# Design review: a nanobody against shikimate kinase

The site on this shikimate kinase from Bacilli posed a problem of mixed chemistry. Helices and strands offered aromatic and aliphatic surface, while the neighboring loops presented acidic side chains and exposed backbone. A nanobody had to cover the nonpolar patches without stranding the polar groups beside them. All structures and binding outcomes described here were computed, and none came from an experiment.

Target sequence: MVKVLLTGMSGVGKSTILKQISKSYSHSIDLDYDGWIHMDDMSNDRKMDTNRIINYIQKYNDEDIFFSGTTINQKEIYPYLDFIITLTAPIEIMHERILSRENNSFGKSNHDWEKIKNDKREFEQLIMKSSDFVISTDKIANDIVDEIYNRVGLNNNNL

Starting nanobody: EVQLVESGGGVVQPGRSLRLSCAASGFVFEYKDFHWVRQAPGKGLEWIGNIDFNGNTNYNPSLKSLVTISRDDSTNTLYLQMNSLRAEDTAIYYCARSTALSTPENIRYWGKGTLVTVSS

Modelled complex:
């Protein structure tokens, strides 16, 4: 059974891709919700609850599991995952997606958008270098999900 | 694609030493655990040992004094050093990749193996 993290900058489409995967896989967890990520006062940044994630992987070790999320401490869970996949998109597509989304206002202000651009410049290369695969989201969701399944050794949805 | 390719096998005389290599590609090597496993002719798989992502090793107690596992994260290469080889060490030797939570029976990523024959 495979354990996968989908990671990447805000606006690359992680939640959309995970939602598509969740149609076929019951262990699809968006770490941005339900308390998996918390604000860490010491670093003044978001951190994954690594113990909770590791415990979840142990509990469902015989199942395929997909996580989506991006935090400064995400490498702490990498030894427990089969694959880390960075989703990337051209900066212009990221901006379009941020401005058009209804469920998250982060990035709509000039201040937020400048933070996103700085994070892409400074952080995206580090994530990509530590990922097993990099997949562009400049294509339709079904093609992206099919590529993910192919790369991690999940061939289809026929059961 | 995850690839593991063993090398260094061949015919060797009893009492000699041999170092096997496993070249890894298609994934980020530094976050994975690795194992060596062998299969003697007509026998089942025998776990030799592992090395975790931090470099800590564990060995089959019956082989512990004869083998050393190491890794070089800069060259994506896993090693098995075997000493004082005996005829019963004749086997196909496999390297394998796991996570920190994988058990030997759940390991999904294997090399094709390299044959070691210990013969006079």
């Amino acid at each position: 059974m495979v354990k996968v993290l989908l990671t990447g900058m805000s606006g690359v489409g992680k939640s959309t891709i995970l939602k598509q995967i969740s149609k076929s896989y019951s262990h699809s967890i968006d770490l941005d919700y339900d308390g998996w990520i918390h604000m860490d006062d010491m670093s003044n940044d978001r951190k994954m609850d690594t113990n909770r994630i590791i415990n979840y992987i142990q509990k469902y070790n015989d199942e395929d599991i997909f996580f989506s999320g991006t935090t400064i401490n995400q490498k702490e869970i990498y030894p427990y995952l089969d694959f880390i996949i960075t989703l990337t998109a051209p900066i212009e597509i990221m901006h379009e997606r941020i401005l058009s989304r209804e469920n998250n206002s982060f990035g709509k202000s000039n201040h937020d958008w400048e933070k996103i651009k700085n994070d892409k410049r400074e952080f995206e290369q580090l994530i990509m270098k530590s990922s097993d695969f990099v997949i562009s989201t400049d294509k339709i969701a079904n093609d992206i999900v099919d590529e993910i399944y192919n790369r991690v050794g999940l061939n289809n949805n026929n059961l | 694609e995850v690839q593991l390719v063993e090398s260094g096998g061949g015919v060797v005389q009893p009492g000699r030493s041999l170092r096997l290599s496993c070249a890894a590609s298609g994934f980020v090597f530094e976050y994975k655990d690795f194992h060596w496993v062998r299969q003697a002719p007509g026998k089942g798989l025998e776990w030799i040992g592992n090395i975790d992502f931090n470099g800590n090793t564990n060995y089959n107690p019956s082989l512990k004094s004869l083998v050393t596992i190491s890794r070089d994260d800069s060259t994506n290469t896993l090693y098995l050093q075997m000493n004082s080889l005996r005829a019963e060490d004749t086997a196909i030797y496999y390297c394998a990749r796991s996570t920190a939570l994988s058990t030997p029976e759940n390991i999904r990523y294997w090399g094709k193996g390299t044959l070691v024959t210990v013969s006079s």

Residues are numbered sequentially along each chain, not by an antibody scheme. In the starting model, CDR3 lay along target residues 79–83, with binder A100 making a backbone-to-backbone hydrogen bond to target P79. CDR1 met the target's segment around D132, which formed a salt bridge with binder K32. Each variant was built from, and compared with, the baseline, meaning the best design up to that point.

## CDR1 and the contacts around target P79

The combination of V28Q, Y31N and A100L was predicted to be severely damaging. In the baseline, binder V28 rested against target S130 and S131 and hydrogen-bonded through its backbone to D132. Binder Y31 lay against target Y78, and binder A100 against target P79 and Y80. The variant could not be placed reliably, so its contacts were unknown. Lost aromatic packing or crowding by longer side chains may have contributed.

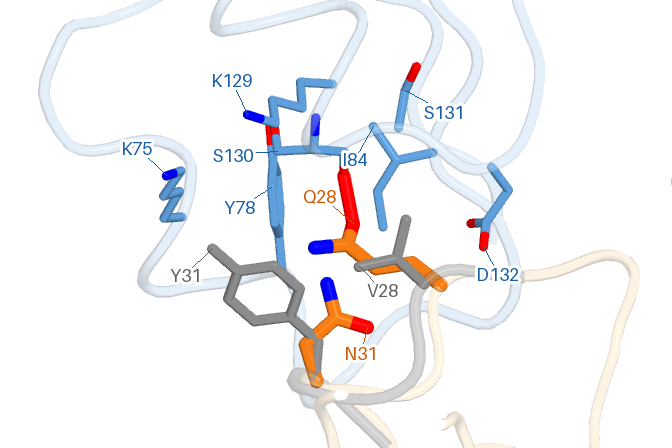
V28Q and Y31N are shown near target Y78 and K129–D132, with old side chains in gray, new ones in orange and target residues in blue. The close-ups each come from a single predicted structure, whose polar contacts are dashed; the text goes by what most predictions agree on, which may be fewer bonds.

A variant carrying G26K, V28R and F53M was expected to hurt binding. Binder position 26 only grazed target F133 before and after, and M53 in CDR2 still met target P79. Binder R28 kept the backbone bond to target D132 and added a hydrogen bond to the backbone of K129. These contacts did not explain the decline, although the cost of ordering long, flexible side chains might have.

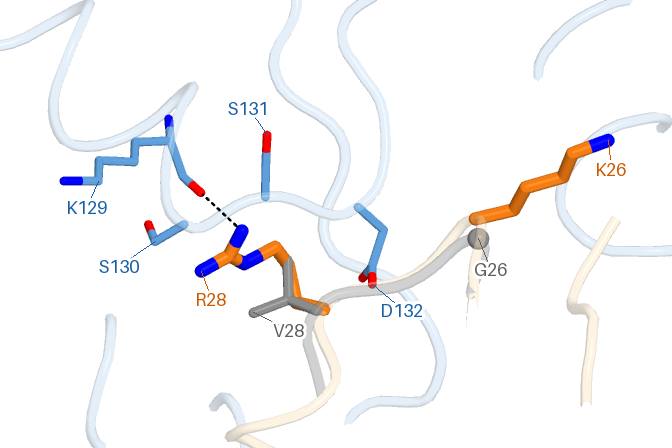
V28R and G26K are shown with target K129, S130, S131 and D132.

Swapping in valines through F53V, L101V and Y109V was predicted to do heavy damage. Binder F53 had covered target P79, binder L101 had nestled among target I57, Q58 and Y80, and binder Y109 had leaned on target F83. No dependable binding geometry emerged. Valine is hydrophobic but short, and it plausibly failed to reach one or more of these surfaces.

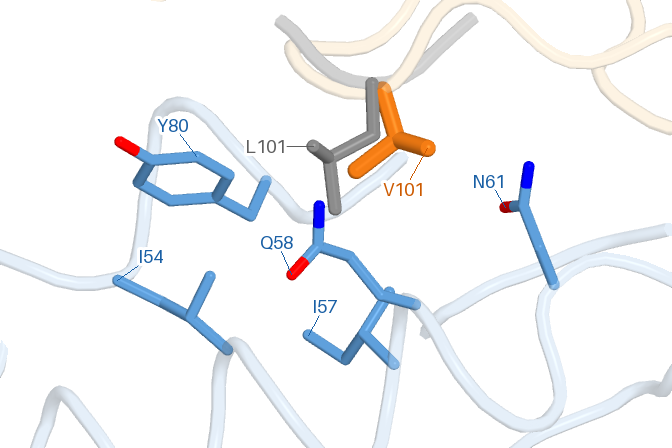
L101V is shown near target I57, Q58 and Y80, with the variant overlaid on the earlier design's pose.

## CDR3 and its flanking surfaces

P104I was predicted to be tolerated, with no appreciable change, and the baseline was kept. Neither proline nor isoleucine at this CDR3 position made lasting contact with the target. The result suggested that the loop did not depend on proline's rigidity here.

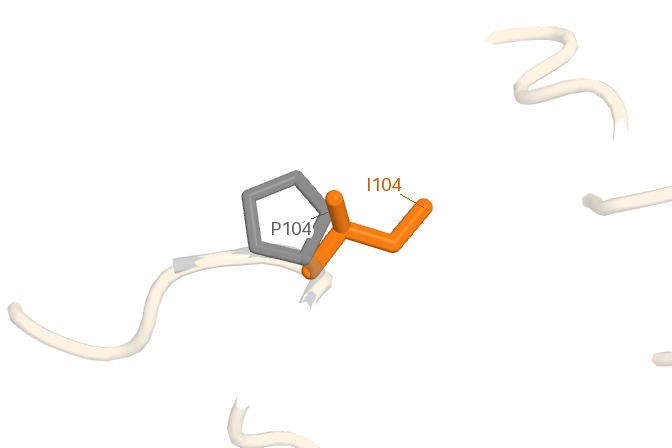
P104I is shown, with no target residue near enough to draw.

Together, F53R and R108E were expected to hurt badly. Binder F53 had sat on target P79, while binder R108 had only brushed target M1, V2, V152 and G153. The variant's placement was too uncertain to read contacts from. Setting a charge against a nonpolar proline ring was one possible cause, but the charge reversal at binder position 108 could also have mattered.

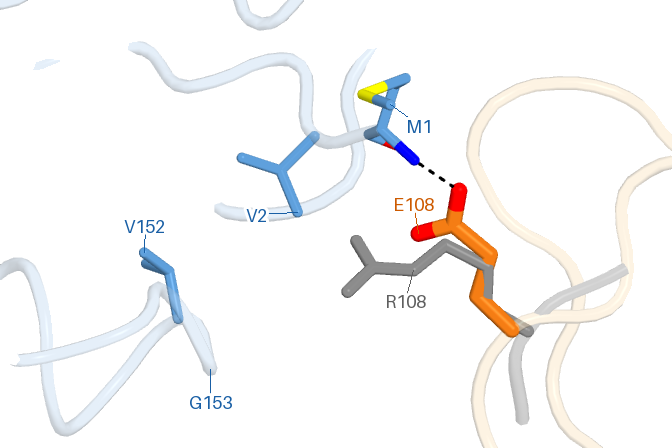
R108E is shown beside target M1, V2, V152 and G153.

On its own, L101Y was predicted to be damaging. The tyrosine retained leucine's contacts with target I57, Q58 and Y80, reached I54, and made a backbone hydrogen bond to N61. Binder R108 also gained a bond to the backbone of target G153. However, binder A100 lost its packing against target P79. The larger ring may have shifted its neighbor out of position, at a cost the added contacts did not repay.

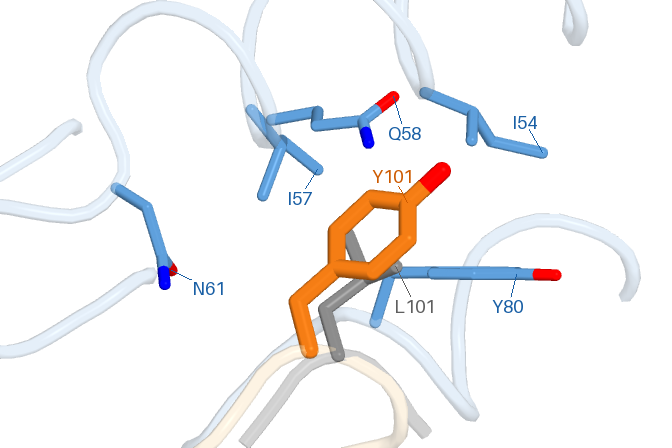
L101Y is shown among target I54, I57, Q58, N61 and Y80.

## CDR1 and the loop around target D132

The swap E30I was expected to help, and it entered the baseline. Neither side chain held a steady contact with the target, but the interface changed elsewhere. Binder V28 gained packing against target D132, and binder R97 formed a salt bridge with target D82. Binder K32 gave up its bridge to target D132 and settled against D82. The benefit appeared indirect, perhaps arising from removal of a negative charge near an acidic surface or from a change in the shape of CDR1.

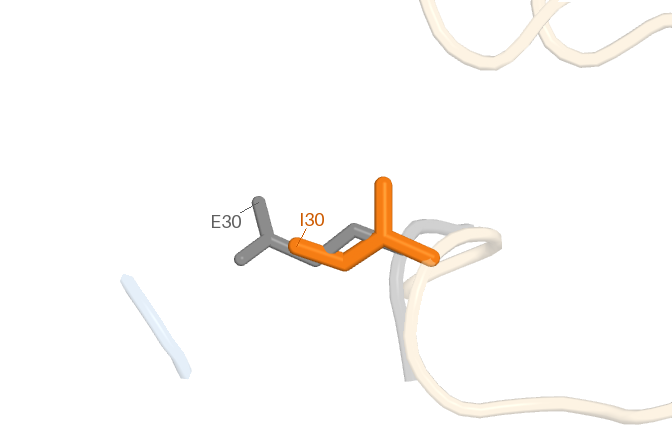
E30I is shown without target residues, none being close enough to include.

Pairing V28T with A100S was predicted to hurt. Binder T28 exchanged valine's packing on target S131 and D132 for a hydrogen bond to the S131 backbone. Binder S100 kept its backbone bond to target P79 but stopped packing against it, and binder Y31 lost its P79 contact too. The bridge from binder K32 to target D132 returned, while that from binder R97 to target D82 disappeared. Small hydroxyl groups may have been poor compensation for the lost packing.

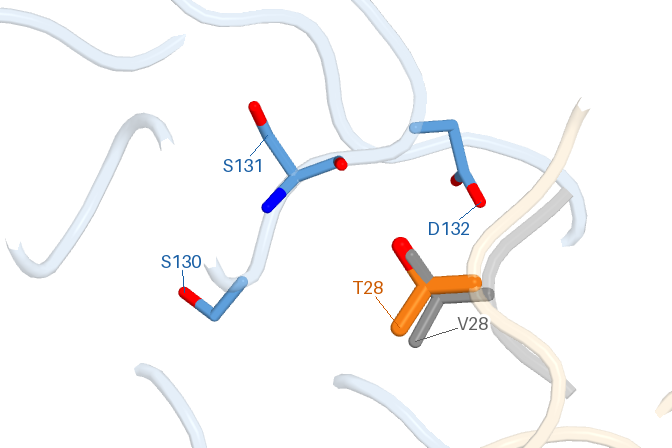
V28T is shown next to target S130, S131 and D132.

V28N, D33T and Y109H were jointly predicted to be advantageous, and all three were carried forward. Binder N28 hydrogen-bonded to the backbones of target K129 and S130 while retaining the bond to D132. An amide can both donate and accept hydrogen bonds, which plausibly suited this exposed backbone. Binder H109 lay on target F83 as tyrosine had, and binder position 33 remained without a stable contact, though it shed a negative charge.

Target D132 also gained packing from binder F27 and a salt bridge from binder K32, while target D82 lost its K32 contact and R97 bridge. No single swap could be credited.

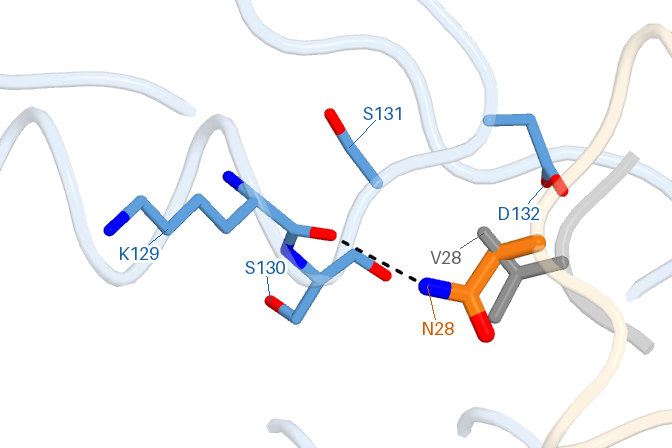
V28N is shown alongside the target segment K129–D132.

## The CDR3 contact strip and its neighbors

With A100W and R108Y, the predicted damage was large. Binder W100 preserved the backbone bond to target P79 and the packing on P79 and Y80, and binder Y108 rested on target M1 as arginine had. The contacts therefore offered no explanation. One possibility was that an indole ring strained a position held close to the target by its backbone.

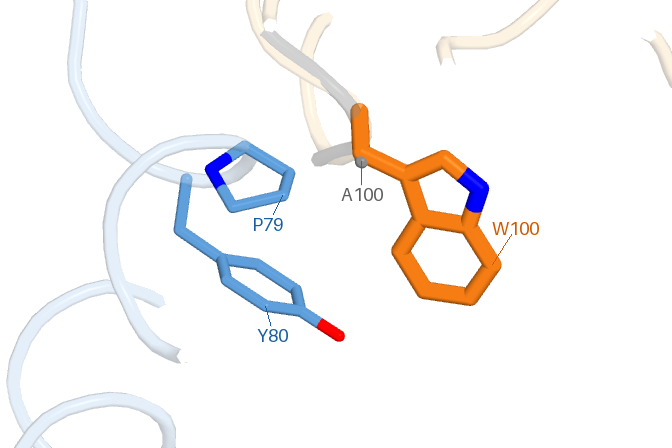
A100W is shown against target P79 and Y80.

P104I, tried on the updated baseline, was again expected to be neutral and was not adopted. Both residues stayed out of regular contact with the target, so the added hydrophobic surface apparently had nothing to bind.

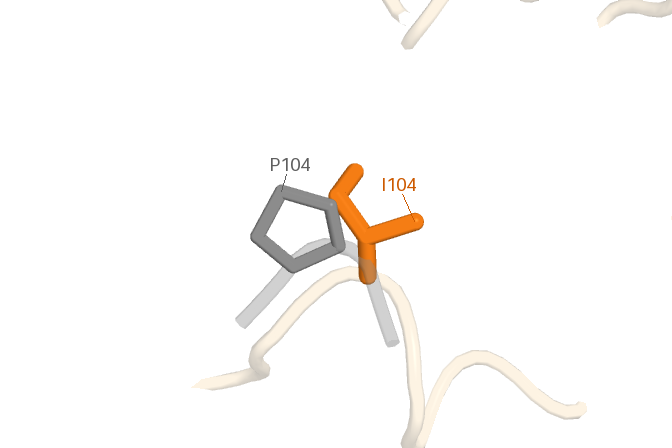
P104I is shown in the updated nanobody, with no target residue in drawing range.

The set F53M, T99Y and L101F was predicted to be highly damaging. Binder Y99 kept threonine's contacts with target Y80, L81 and D82, reached K3 and hydrogen-bonded to N61. Binder F101 extended to target I54 and bonded through its backbone to N61, while binder M53 stayed on target P79 and binder R97 gained target F83. Against these additions, binder Y31 and A100 lost their packing on target P79, and binder N28 lost its packing on target S130. As with L101Y, an aromatic residue at 101 coincided with poorer coverage of the proline, suggesting that bulk displaced the loop.

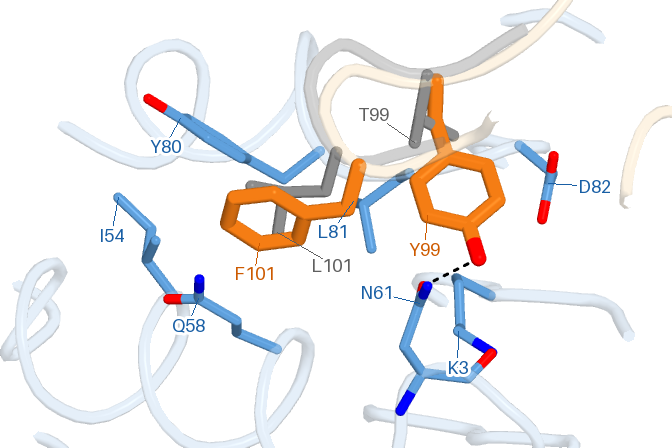
T99Y and L101F are shown with target K3, I54, Q58, N61 and Y80–D82.

Introducing tyrosines through K32Y and A100Y was expected to hurt greatly. The swaps removed the charge that paired with target D132 and put a large ring where alanine had met target P79 and Y80. Modelling gave no trustworthy arrangement of the complex, and either change could have been responsible.

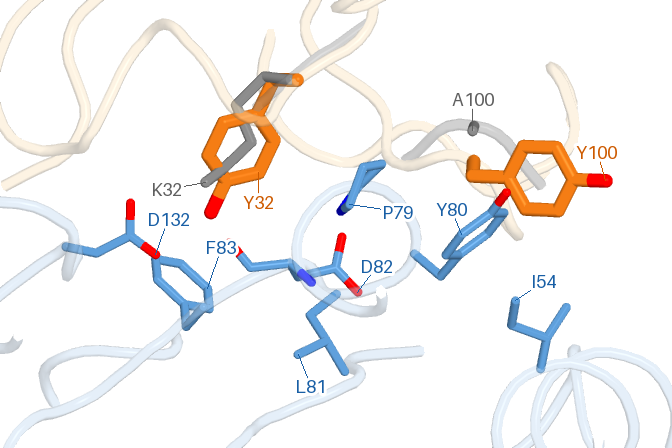
K32Y and A100Y are shown near target P79, Y80, D82 and D132, with the variant superimposed on the earlier design's pose.

T99R with A100L was predicted to be tolerated, about level with the baseline, which stayed in place. Binder R99 added a salt bridge to target D82 and hydrogen bonds to M1 and N61, but it also approached the positive charge of target K3. Binder L100 maintained alanine's contacts, while binder L101 lost target I57. Gains and penalties may have cancelled. Leucine at 100 could evidently be accommodated in this setting, which cautioned against blaming it alone for the first variant's result.

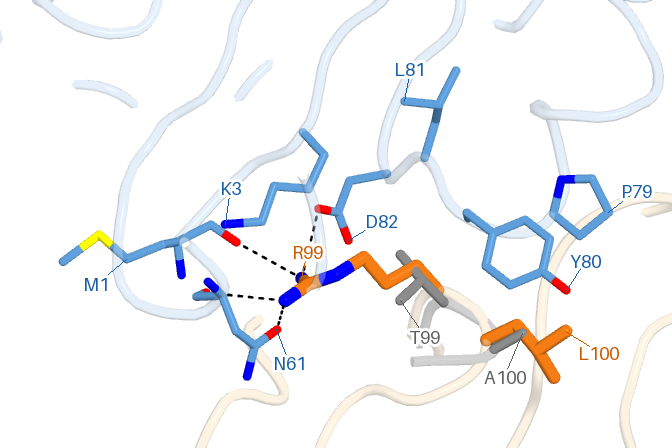
T99R and A100L are shown among target M1, K3, N61 and P79–D82.

The swaps N28I and H109Y were expected to hurt. Binder I28 lay against target S130–D132 and kept the backbone bond to D132, but it could not reproduce asparagine's bonds to the K129 and S130 backbones. Binder F27 also lost target D132, whereas either ring at binder position 109 covered target F83. This pointed toward the value of asparagine, although its effect was never separated from that of histidine.

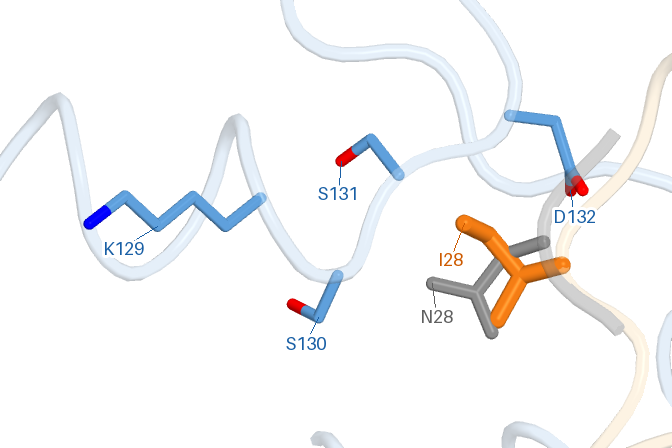
N28I is shown beside target K129, S130, S131 and D132.

For R97H with R108W, the prediction was severe damage. Binder H97 touched target F83 but lacked arginine's hydrogen bond to the D82 backbone. Binder W108 kept target M1 and added L154. Elsewhere, binder V2 met target F133, and binder K32 bonded to the backbone of target D82. Losing arginine's reach and charge beside an acidic loop was a plausible cause, though every variant that replaced binder R108 also fared very poorly.

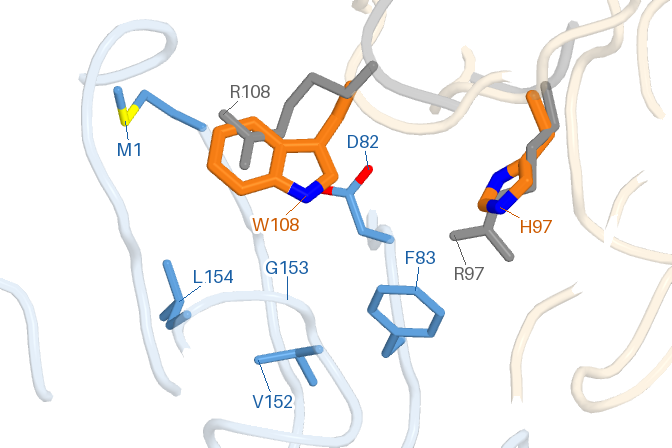
R108W and R97H are shown with target M1, D82, F83 and V152–L154.

A100V combined with S102Y was predicted to be advantageous, and both swaps joined the baseline. Binder V100 retained the backbone bond to target P79 and the packing on P79 and Y80. Binder position 102 had no persistent target contact as either serine or tyrosine. The contacts did not reveal the source of the gain: valine may have filled the space more snugly, or tyrosine may have steadied the loop.

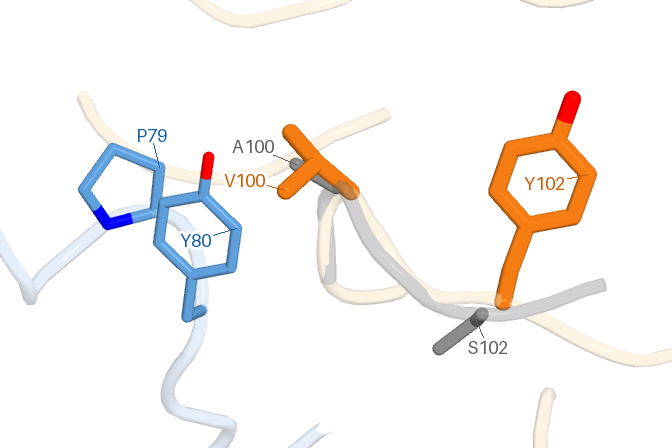
A100V and S102Y are shown with target P79 and Y80.

## The interface as a whole

The best design carried V28N, E30I, D33T, A100V, S102Y and Y109H. It was predicted to bind far better than the starting nanobody, and its interface was modelled with confidence.

Final sequence: EVQLVESGGGVVQPGRSLRLSCAASGFNFIYKTFHWVRQAPGKGLEWIGNIDFNGNTNYNPSLKSLVTISRDDSTNTLYLQMNSLRAEDTAIYYCARSTVLYTPENIRHWGKGTLVTVSS

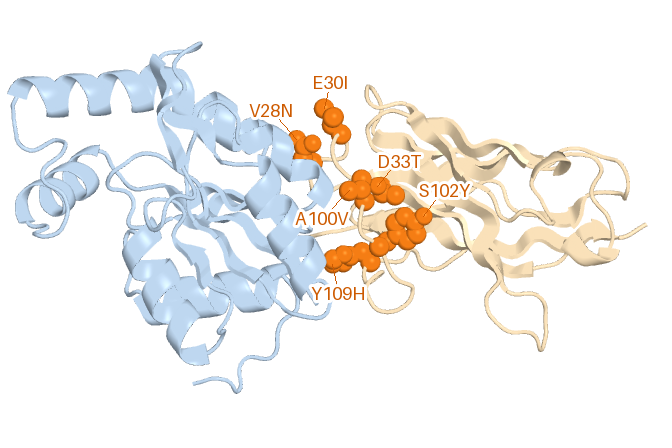
The whole final complex is shown with the target in pale blue, the binder in pale orange and side chains that differ from the start as orange spheres.

The predictions favored a CDR3 fitted closely along target residues 79–83. In the binder, this meant R97 bonding to the backbone of target D82, a compact T99, a small nonpolar residue such as valine at 100, and leucine at 101 against target I57, Q58 and Y80. Arginine at 99 and leucine at 100 were acceptable as a pair. Binder rings bordered this strip, with Y31 and F53 on target P79 and H109 on target F83. Binder R108, which finally bonded to the backbone of target G153, appeared worth keeping.

In CDR1, the predictions favored asparagine at 28 facing the target backbone near K129, lysine at 32 paired with target D132, and uncharged residues in place of the acids at 30 and 33. Of the retained swaps, only E30I was tested alone, so the others were supported only in combination.

The predictions disfavored tyrosine at binder position 101, as well as combinations that put aromatic rings at 100 or 101 or replaced Y31, K32, F53, R97 or R108. Extra contacts alone were a poor guide, since every variant seen to give up packing on target P79 was predicted to bind less well, whatever it gained elsewhere.